User: The target is a Rap1a immunity protein domain-containing protein from Paracoccus, possibly just one domain of it, and the binder is a nanobody.

Target sequence: MPRFSLCLALALALATPATAQVTEEDVCEVAGDLMHIAVTQREGGATQRQAARYIAAGIGEAASNQSGSRADRQHVANLLGGMATTLLRIAYSLDLDPRIDNAQVAARTVYAMCLKGEL

Starting nanobody: QVQLVETGGGLVQPGGSLKLSCAASGSILFISTMGWYRQAPGKQRELVATMTRSGDTKSEDSVKGRFTISRDNAKNTVYLQMNSLKPEDTAVYYCNAESRVLQREEYWGQGTQVTVSS

Backbone model:
Amino acid sequence: MPRFSLCLALALALATPATAQVTEEDVCEVAGDLMHIAVTQREGGATQRQAARYIAAGIGEAASNQSGSRADRQHVANLLGGMATTLLRIAYSLDLDPRIDNAQVAARTVYAMCLKGEL
Amino acid sequence: QVQLVETGGGLVQPGGSLKLSCAASGSILFISTMGWYRQAPGKQRELVATMTRSGDTKSEDSVKGRFTISRDNAKNTVYLQMNSLKPEDTAVYYCNAESRVLQREEYWGQGTQVTVSS
């Protein structure tokens, strides 16, 4: 019977977009996007601190637009902020190659590692 | 809280070309996927092409080889280059953007008319 309960939960989530559940893959997609943003900021000449401020502002704006309680929105902001701190450290430590799309490569690598539970 | 503005639609002869543009503004940091849908009179809205932030694309079989989606992440703009246009491509073309934070949010433009007729 547990498999039927899981199927029903997924069906309800799909039927009500406002209650759509966040999956592990969704989290990993966000991680990939944050890495893409971080590398793009670095390639544009931003320092790590400048990129961190830019990303923090965007996180704050995105969290404030979420439904839910203030505590829930703050939890989202804290989660995203922690991910961003780690990914910025990595992004500013990379050896960039001007002949490739560094942001795309880094983003895809982070997504794959996240799915494997490796970061 | 994302606004999408399409430009580039119009009237063109069969075999002609058009380039559509869609610029996003507002809370754009977490926009992940942008793309194009179309709706012909009496038909359901259908996917034309989408592109993720990292450049992964998806397109409808009927437009492959003729339509090319591209994206300028710095300008938060997606483009649709439409070549070898056919009367069957006549539709209102809608820009779409998806934001990925906790919950997926979806945004739509007002649409731009593309008419392919002799």
């Amino acid at each position: 019977m547990p498999r039927f309960s899981l199927c029903l939960a997924l069906a309800l989530a799909l039927a009500t977009p406002a209650t759509a559940q966040v999956t592990e893959e969704d989290v990993c997609e966000v991680a990939g996007d944050l890495m893409h943003i971080a590398v793009t900021q670095r390639e544009g000449g931003a320092t790590q601190r400048q990129a961190a401020r830019y990303i923090a502002a965007g996180i704050g704006e995105a969290a404030s637009n979420q439904s839910g309680s203030r505590a829930d929105r703050q939890h989202v902001a804290n989660l995203l902020g922690g991910m961003a701190t780690t990914l910025l450290r990595i992004a500013y430590s990379l050896d960039l190659d001007p002949r490739i799309d560094n942001a795309q490569v880094a983003a895809r690598t982070v997504y794959a590692m996240c799915l494997k539970g490796e970061l | 809280q994302v606004q999408l503005v399409e430009t580039g639609g119009g009237l063109v002869q069969p075999g002609g070309s058009l380039k559509l543009s869609c610029a996003a503004s507002g809370s754009i940091l977490f926009i992940s996927t942008m793309g194009w849908y179309r709706q012909a009179p009496g038909k359901q809205r259908e996917l034309v092409a989408t592109m993720t932030r990292s450049g992964d694309t998806k397109s409808e079989d009927s437009v492959k080889g003729r339509f090319t989606i591209s994206r300028d992440n710095a300008k938060n703009t997606v483009y649709l280059q439409m070549n070898s246009l056919k009367p069957e491509d006549t539709a209102v073309y809608y820009c779409n953007a998806e934001s990925r934070v906790l919950q997926r949010e979806e945004y739509w433009g007002q649409g731009t008319q593309v008419t392919v007729s002799s």

How does this design sit on the target?

Model: All structures and binding effects here are computed, not measured. Numbering runs sequentially along each chain, without an antibody scheme.

The nanobody meets a largely helical surface. In CDR1, Leu29 and Phe30 cover a hydrophobic patch including target Leu34, Ile37, Tyr54 and Ile59, while Ser27 joins framework Gln1 in hydrogen bonding to target Asn65. In CDR2, Arg53 and Asp56 form salt bridges with target Asp33 and Arg108. In CDR3, Arg100 and Arg104 pair with target Glu29 and Asp26, and Val101 and Leu102 add nonpolar contacts.

Each candidate mutates the best nanobody so far, called the reference, and is compared with it.

User: What does Asp56Pro do in CDR2?

Model: Predicted binding is reduced. Proline cannot replace the salt bridge to target Arg108 and finds no lasting contact of its own. The starting design remains the reference.

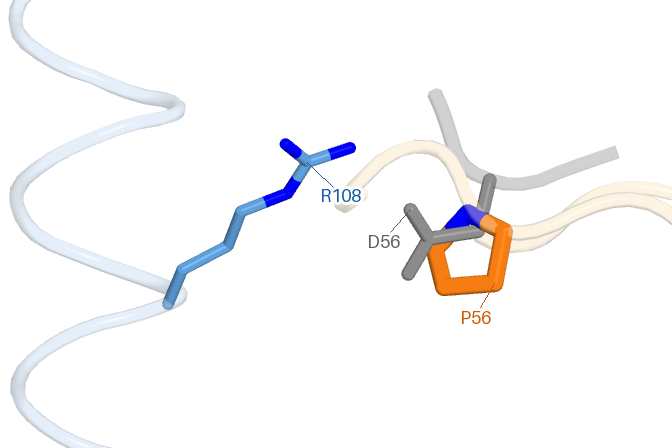
Asp56Pro near target Arg108, with the old side chain gray, the new one orange and target residues blue. These views use one predicted model apiece and draw its polar contacts as dashes; the discussion ignores those that don't recur across predictions.

User: And Phe30Leu in CDR1?

Model: Predicted binding is improved, and this candidate becomes the reference. Phenylalanine touches target Leu34, Ile59 and Ala62, whereas leucine keeps only Ala62. Binder Gln103 gains a hydrogen bond to target Ser67, while Arg53 loses its salt bridge. The smaller side chain may let the loops settle differently, but the contacts alone do not explain the gain.

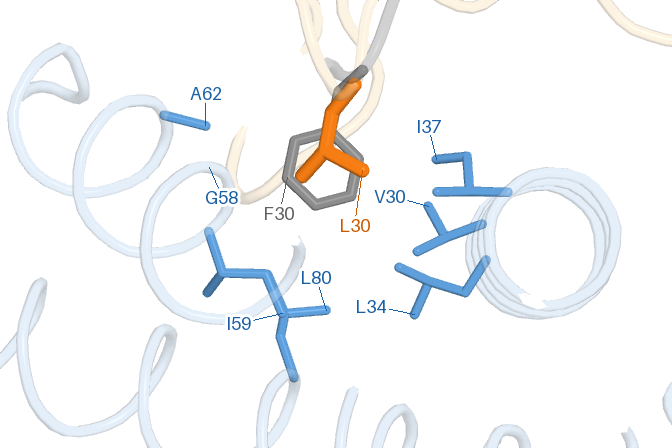
Phe30Leu with target Leu34, Ile59 and Ala62.

User: What about Ser27Arg, in the same loop?

Model: Predicted binding is far weaker. Serine hydrogen bonds to target Asn65, but with arginine the nanobody has no reliable placement. A long, charged side chain may not fit where the small hydroxyl sits.

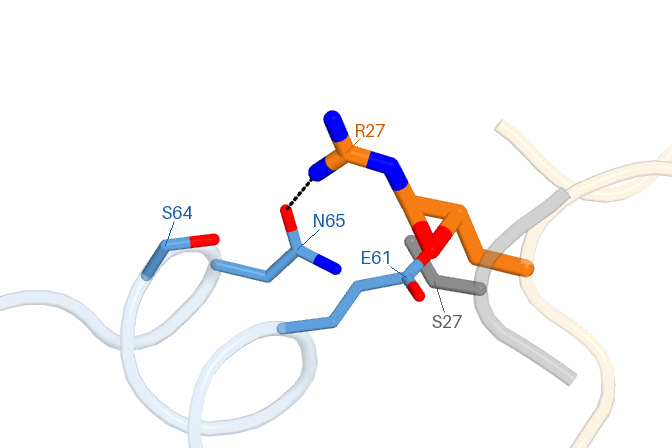
Ser27Arg beside target Glu61, Ser64 and Asn65.

User: How does Leu29Trp fare?

Model: It greatly reduces predicted binding, leaving the complex uncertain. Leucine nestles against target Ile37, Tyr54, Ile55 and Gly58. Tryptophan is also hydrophobic, but its rigid double ring is probably too bulky there.

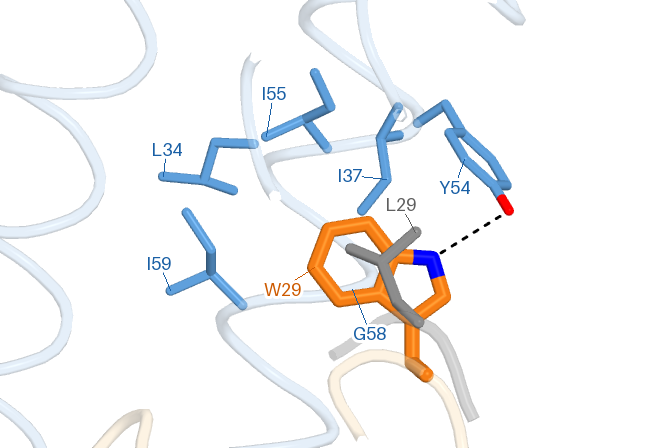
Leu29Trp among target Ile37, Tyr54, Ile55 and Gly58.

User: Suppose Ser32Lys in CDR1 comes with Arg53Val in CDR2?

Model: Predicted binding is much weaker, and no dependable arrangement emerges. In the reference, Ser32 only grazes target Asp33, while Arg53 lies along target Asp33, His36 and Ile37. Valine lacks arginine's reach and lysine adds bulk, but their effects cannot be separated.

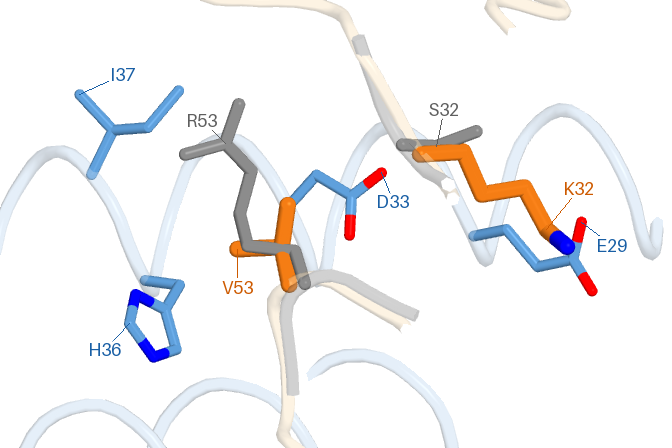
Ser32Lys and Arg53Val near target Glu29, Asp33, His36 and Ile37.

User: And Ser32Pro alone?

Model: Predicted binding is sharply reduced, with no trustworthy binding geometry. Losing serine's faint contact with target Asp33 hardly explains that. Proline restricts the backbone and removes its amide hydrogen, so it may distort CDR1.

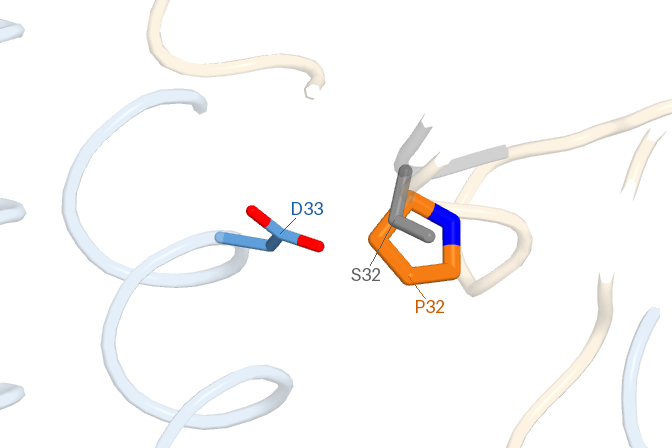
Ser32Pro next to target Asp33.

User: What happens with Leu29Arg?

Model: This makes predicted binding far weaker. Arginine still touches target Tyr54 and Gly58, reaches Ala57 and forms a salt bridge with Glu61, but abandons Ile37 and Ile55. Binder Gln103 also loses its bond to target Ser67. The new charge pair apparently cannot repay the lost hydrophobic fit.

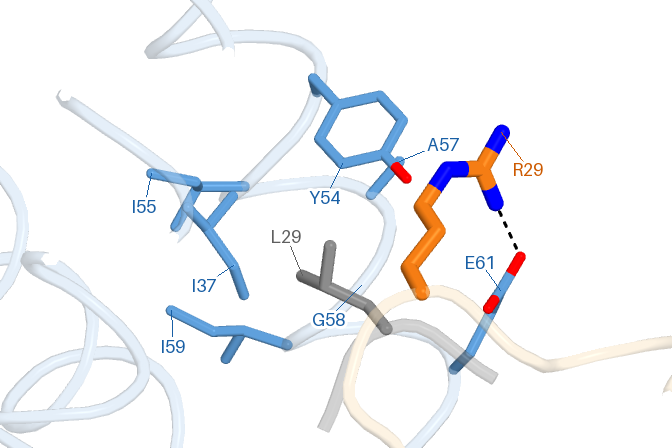
Leu29Arg with target Ile37, Tyr54, Ile55 and Glu61.

User: How about Ser99Gln with Glu105Leu, both in CDR3?

Model: Predicted binding is stronger, and both mutations enter the reference. Ser99 has no stable contact, and Glu105 only brushes target Gln66. Now the longer Gln99 hydrogen bonds to target Asn65, and Leu105 rests against that same residue. Binder Leu29 adds target Ile59, while Leu30 trades target Ala62 for Val30 and Leu34. Neither mutation can be credited alone.

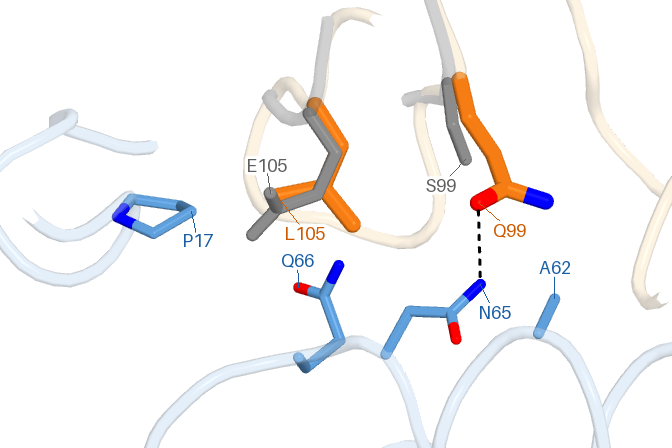
Ser99Gln and Glu105Leu around target Ala62, Asn65 and Gln66.

User: Does Arg100Lys in CDR3 matter?

Model: Predicted binding is essentially unchanged, so Arg100 stays. Lysine keeps the salt bridge to target Glu29 and adds one to Asp26, while binder Leu102 exchanges target Val22 for Gln66. The two positive side chains seem interchangeable here.

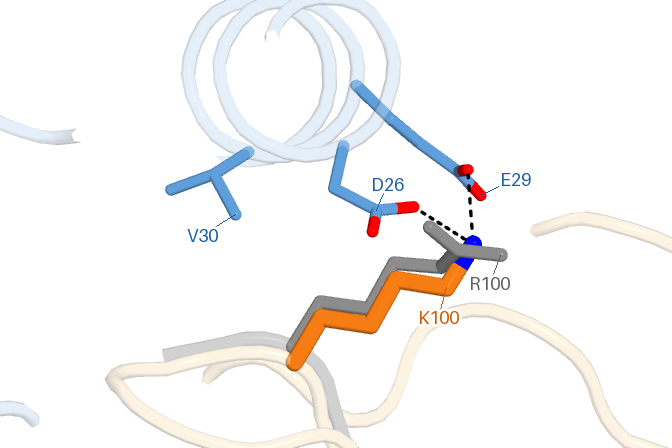
Arg100Lys facing target Asp26, Glu29 and Val30.

User: What of Leu30Tyr together with Asp56Ser?

Model: Predicted binding is greatly reduced, and the nanobody's position becomes unclear. Tyrosine puts a large ring with a hydroxyl where leucine meets target Val30 and Leu34, and serine removes the charge that pairs with target Arg108. Either or both could be responsible.

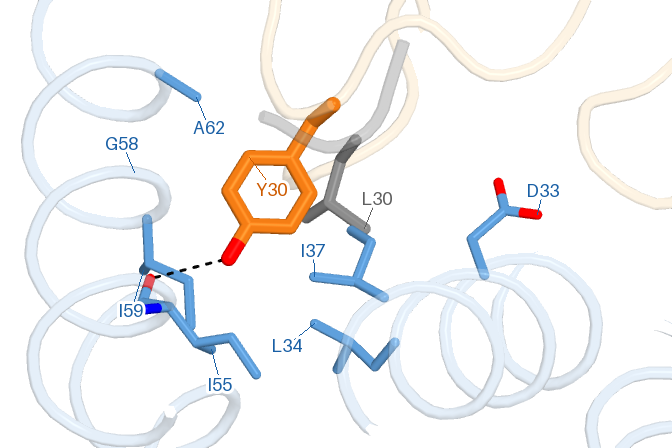
Leu30Tyr near target Leu34, Ile37, Ile59 and Ala62.

User: And Ser54Tyr in CDR2, combined with Arg100Lys?

Model: Predicted binding stays about the same, and neither is kept. Tyr54 retains serine's backbone hydrogen bond to target Gln104, adds one to Arg108, and spreads over target Gly32, Asp33 and Ala107. Lys100 again pairs with target Asp26 and Glu29. Binder Leu29, Leu30 and Leu102 each lose a hydrophobic contact, which may offset the added surface.

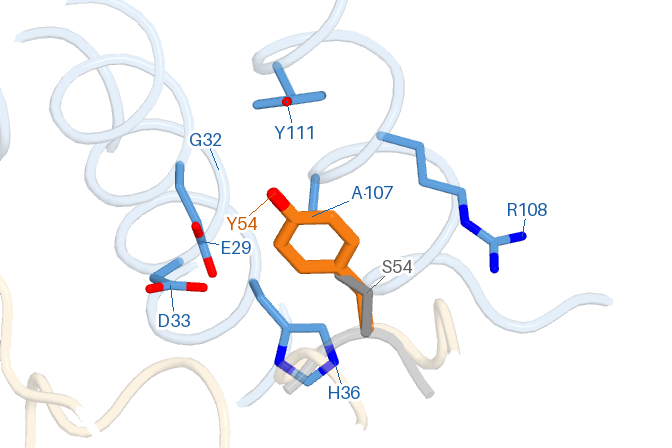
Ser54Tyr with target Gly32, Asp33, Ala107 and Arg108.

User: What does Asp56Gly do?

Model: It leaves predicted binding roughly unchanged, so Asp56 stays. The salt bridge to target Arg108 disappears and the nanobody shifts. Binder Ser54 now hydrogen bonds to that arginine through its backbone, and Ser32 bonds to target Asp33, though Arg100 loses its salt bridge. Glycine's flexibility may permit compensation that proline does not.

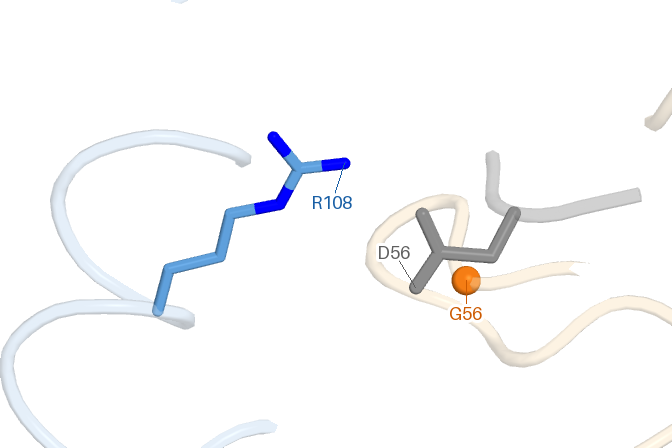
Asp56Gly beside target Arg108.

User: How does Arg100Asn compare?

Model: Predicted binding is improved, making this the new reference. In place of arginine's salt bridge, asparagine hydrogen bonds to target Glu29 and the backbone of Asp26, and touches target Val30. Binder Leu102 gains target Val30 and Leu79, and Leu30 moves from target Val30 to Leu80. A short polar side chain seems to let the neighboring leucines settle further into the hydrophobic surface.

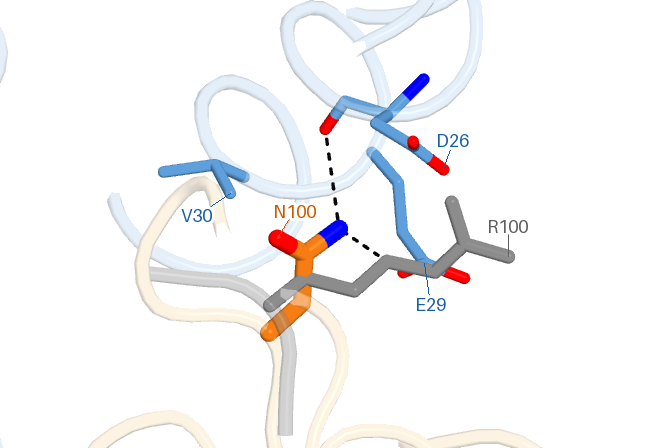
Arg100Asn with target Asp26, Glu29 and Val30.

User: What about Arg53Asp with Asp56Ser?

Model: Predicted binding is far weaker. Arginine's contacts with target Asp33, His36 and Ile37 give way to a negative charge close to Asp33, and Ser56 no longer holds target Arg108. Repulsion and the lost salt bridge are both plausible causes, in unknown proportion.

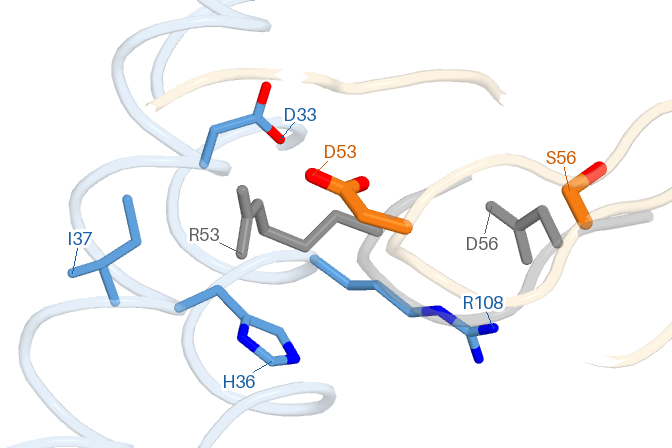
Arg53Asp and Asp56Ser with target Asp33, His36, Ile37 and Arg108.

User: And Leu29Thr?

Model: Predicted binding is reduced. Threonine keeps target Tyr54 and Gly58 but misses Ile37, Ile55 and Ile59. Binder Leu30 moves toward the vacated area, leaving target Leu34 and Leu80. Threonine is probably too short and polar to fill leucine's place.

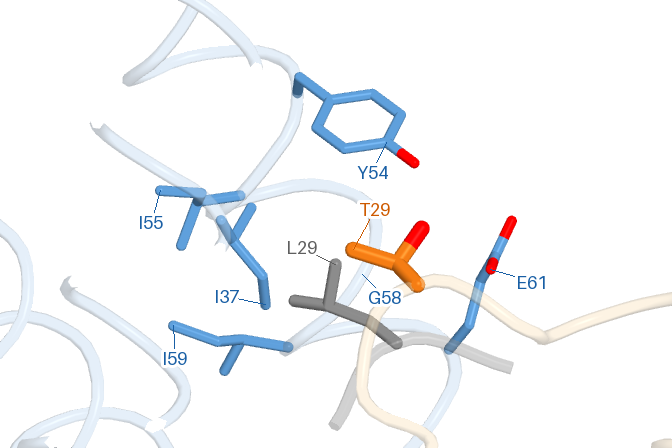
Leu29Thr against target Ile37, Tyr54, Ile55, Gly58 and Ile59.

User: What comes of Asn100Tyr?

Model: A large reduction in predicted binding. Tyrosine leans on target Glu29 and Val30 but makes neither of asparagine's hydrogen bonds, and binder Leu30 and Leu102 lose target Leu80 and Val22, respectively. Arginine, lysine and asparagine all make polar links to this acidic spot, which the ring apparently cannot supply.

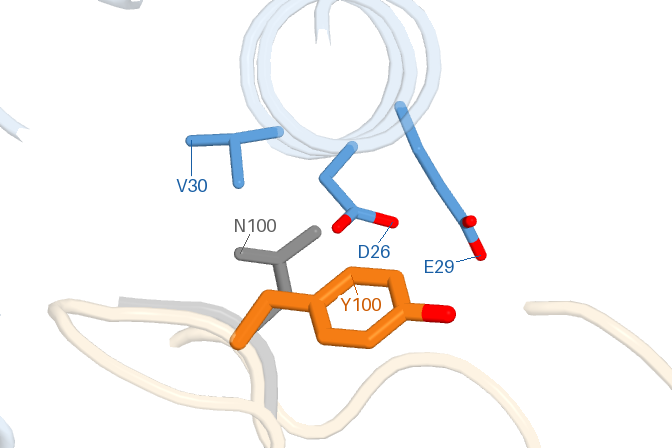
Asn100Tyr beside target Asp26, Glu29 and Val30.

User: How does Asp56Thr do?

Model: Predicted binding is weaker. Neutral threonine only skims target Arg108, and binder Asn100 loses its bond to the backbone of target Asp26. Threonine seems to give up the salt bridge without the compensation seen with glycine.

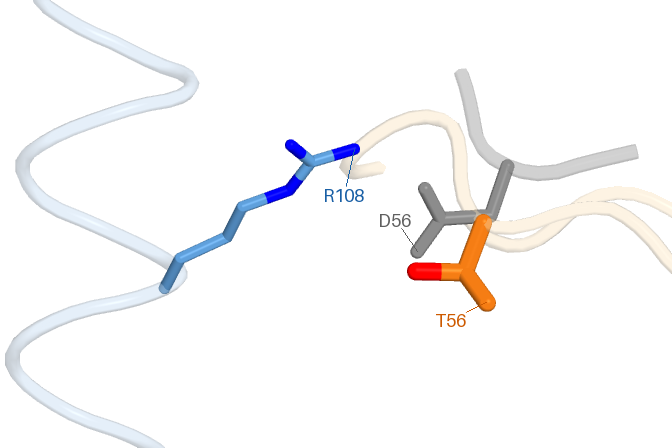
Asp56Thr near target Arg108.

User: And Leu102Pro in CDR3?

Model: This reduces predicted binding. Leucine reaches a hydrophobic cluster of target Val22, Val27, Val30, Val76, Leu79 and Leu80, while proline touches only Val22 and Asp26. Binder Asn100 also loses its bond to target Glu29. The compact ring likely leaves the cluster poorly covered.

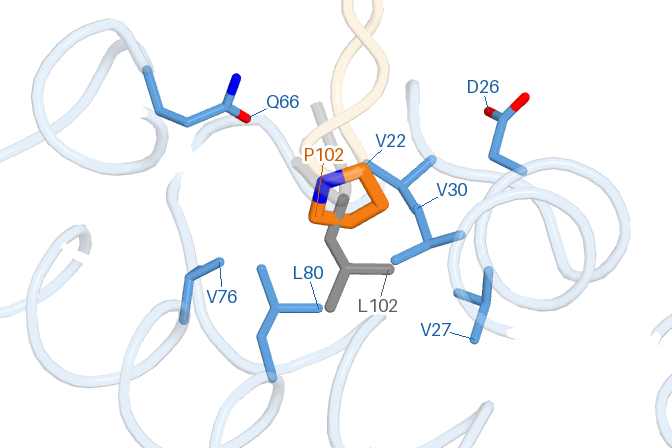
Leu102Pro among target Val22, Asp26, Val27, Val30, Val76 and Leu80.

User: What does Gln99Asn change?

Model: Predicted binding is much weaker. The amide remains, but with one less methylene it no longer bonds to target Asn65, and binder Leu29 and Leu30 lose some hydrophobic contacts. Reach appears to matter, since the short serine also makes no lasting contact here.

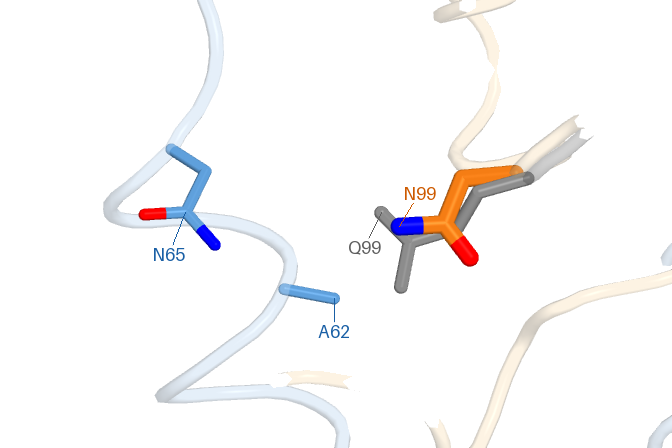
Gln99Asn near target Ala62 and Asn65.

User: Which design comes out best overall?

Model: The one carrying Phe30Leu, Ser99Gln, Arg100Asn and Glu105Leu. Its predicted binding is far stronger than that of the starting design, and its interface is modelled with confidence.

Final nanobody: QVQLVETGGGLVQPGGSLKLSCAASGSILLISTMGWYRQAPGKQRELVATMTRSGDTKSEDSVKGRFTISRDNAKNTVYLQMNSLKPEDTAVYYCNAEQNVLQRLEYWGQGTQVTVSS

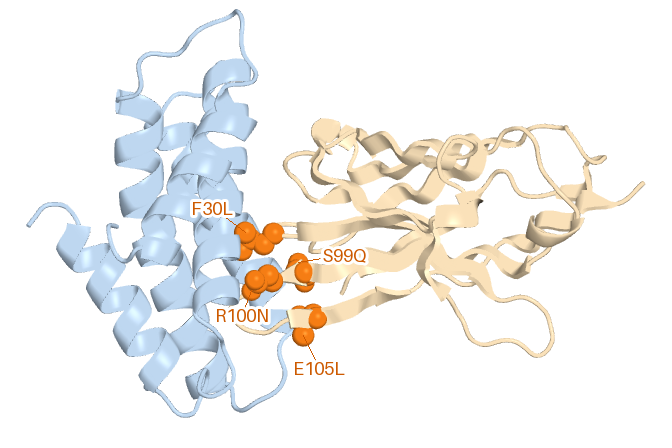
The whole final complex, with the target pale blue, the binder pale orange and side chains that differ from the start as orange spheres.

User: So what does this target want from a binder?

Model: The predictions favor medium-sized aliphatic side chains on its hydrophobic surface. Binder Leu29 fits against target Ile37, Tyr54, Ile55 and Ile59, Leu30 meets target Leu34 and Leu80, and Leu102 covers the valines and leucines around target Val30 and Leu79.

Around these, they favor polar groups of the proper length. Binder Ser27 and Gln99 hydrogen bond to target Asn65, with Leu105 alongside. At binder position 100, asparagine suits target Asp26 and Glu29 better than a positive charge, while Arg104 supplies the salt bridges. In CDR2, Arg53 lies along target Asp33, His36 and Ile37, and Asp56 pairs with target Arg108, although glycine is tolerated at 56.

On the binder, the predictions argue against bulky, charged or short polar replacements for Leu29, arginine at 27, a shorter amide at 99, tyrosine at 100, threonine at 56, and proline at 32, 56 or 102. A negative charge facing target Asp33 also looks unfavorable, though it appears only in a paired mutation. Extra contacts or salt bridges do not by themselves improve predicted binding, particularly when the leucines lose their fit.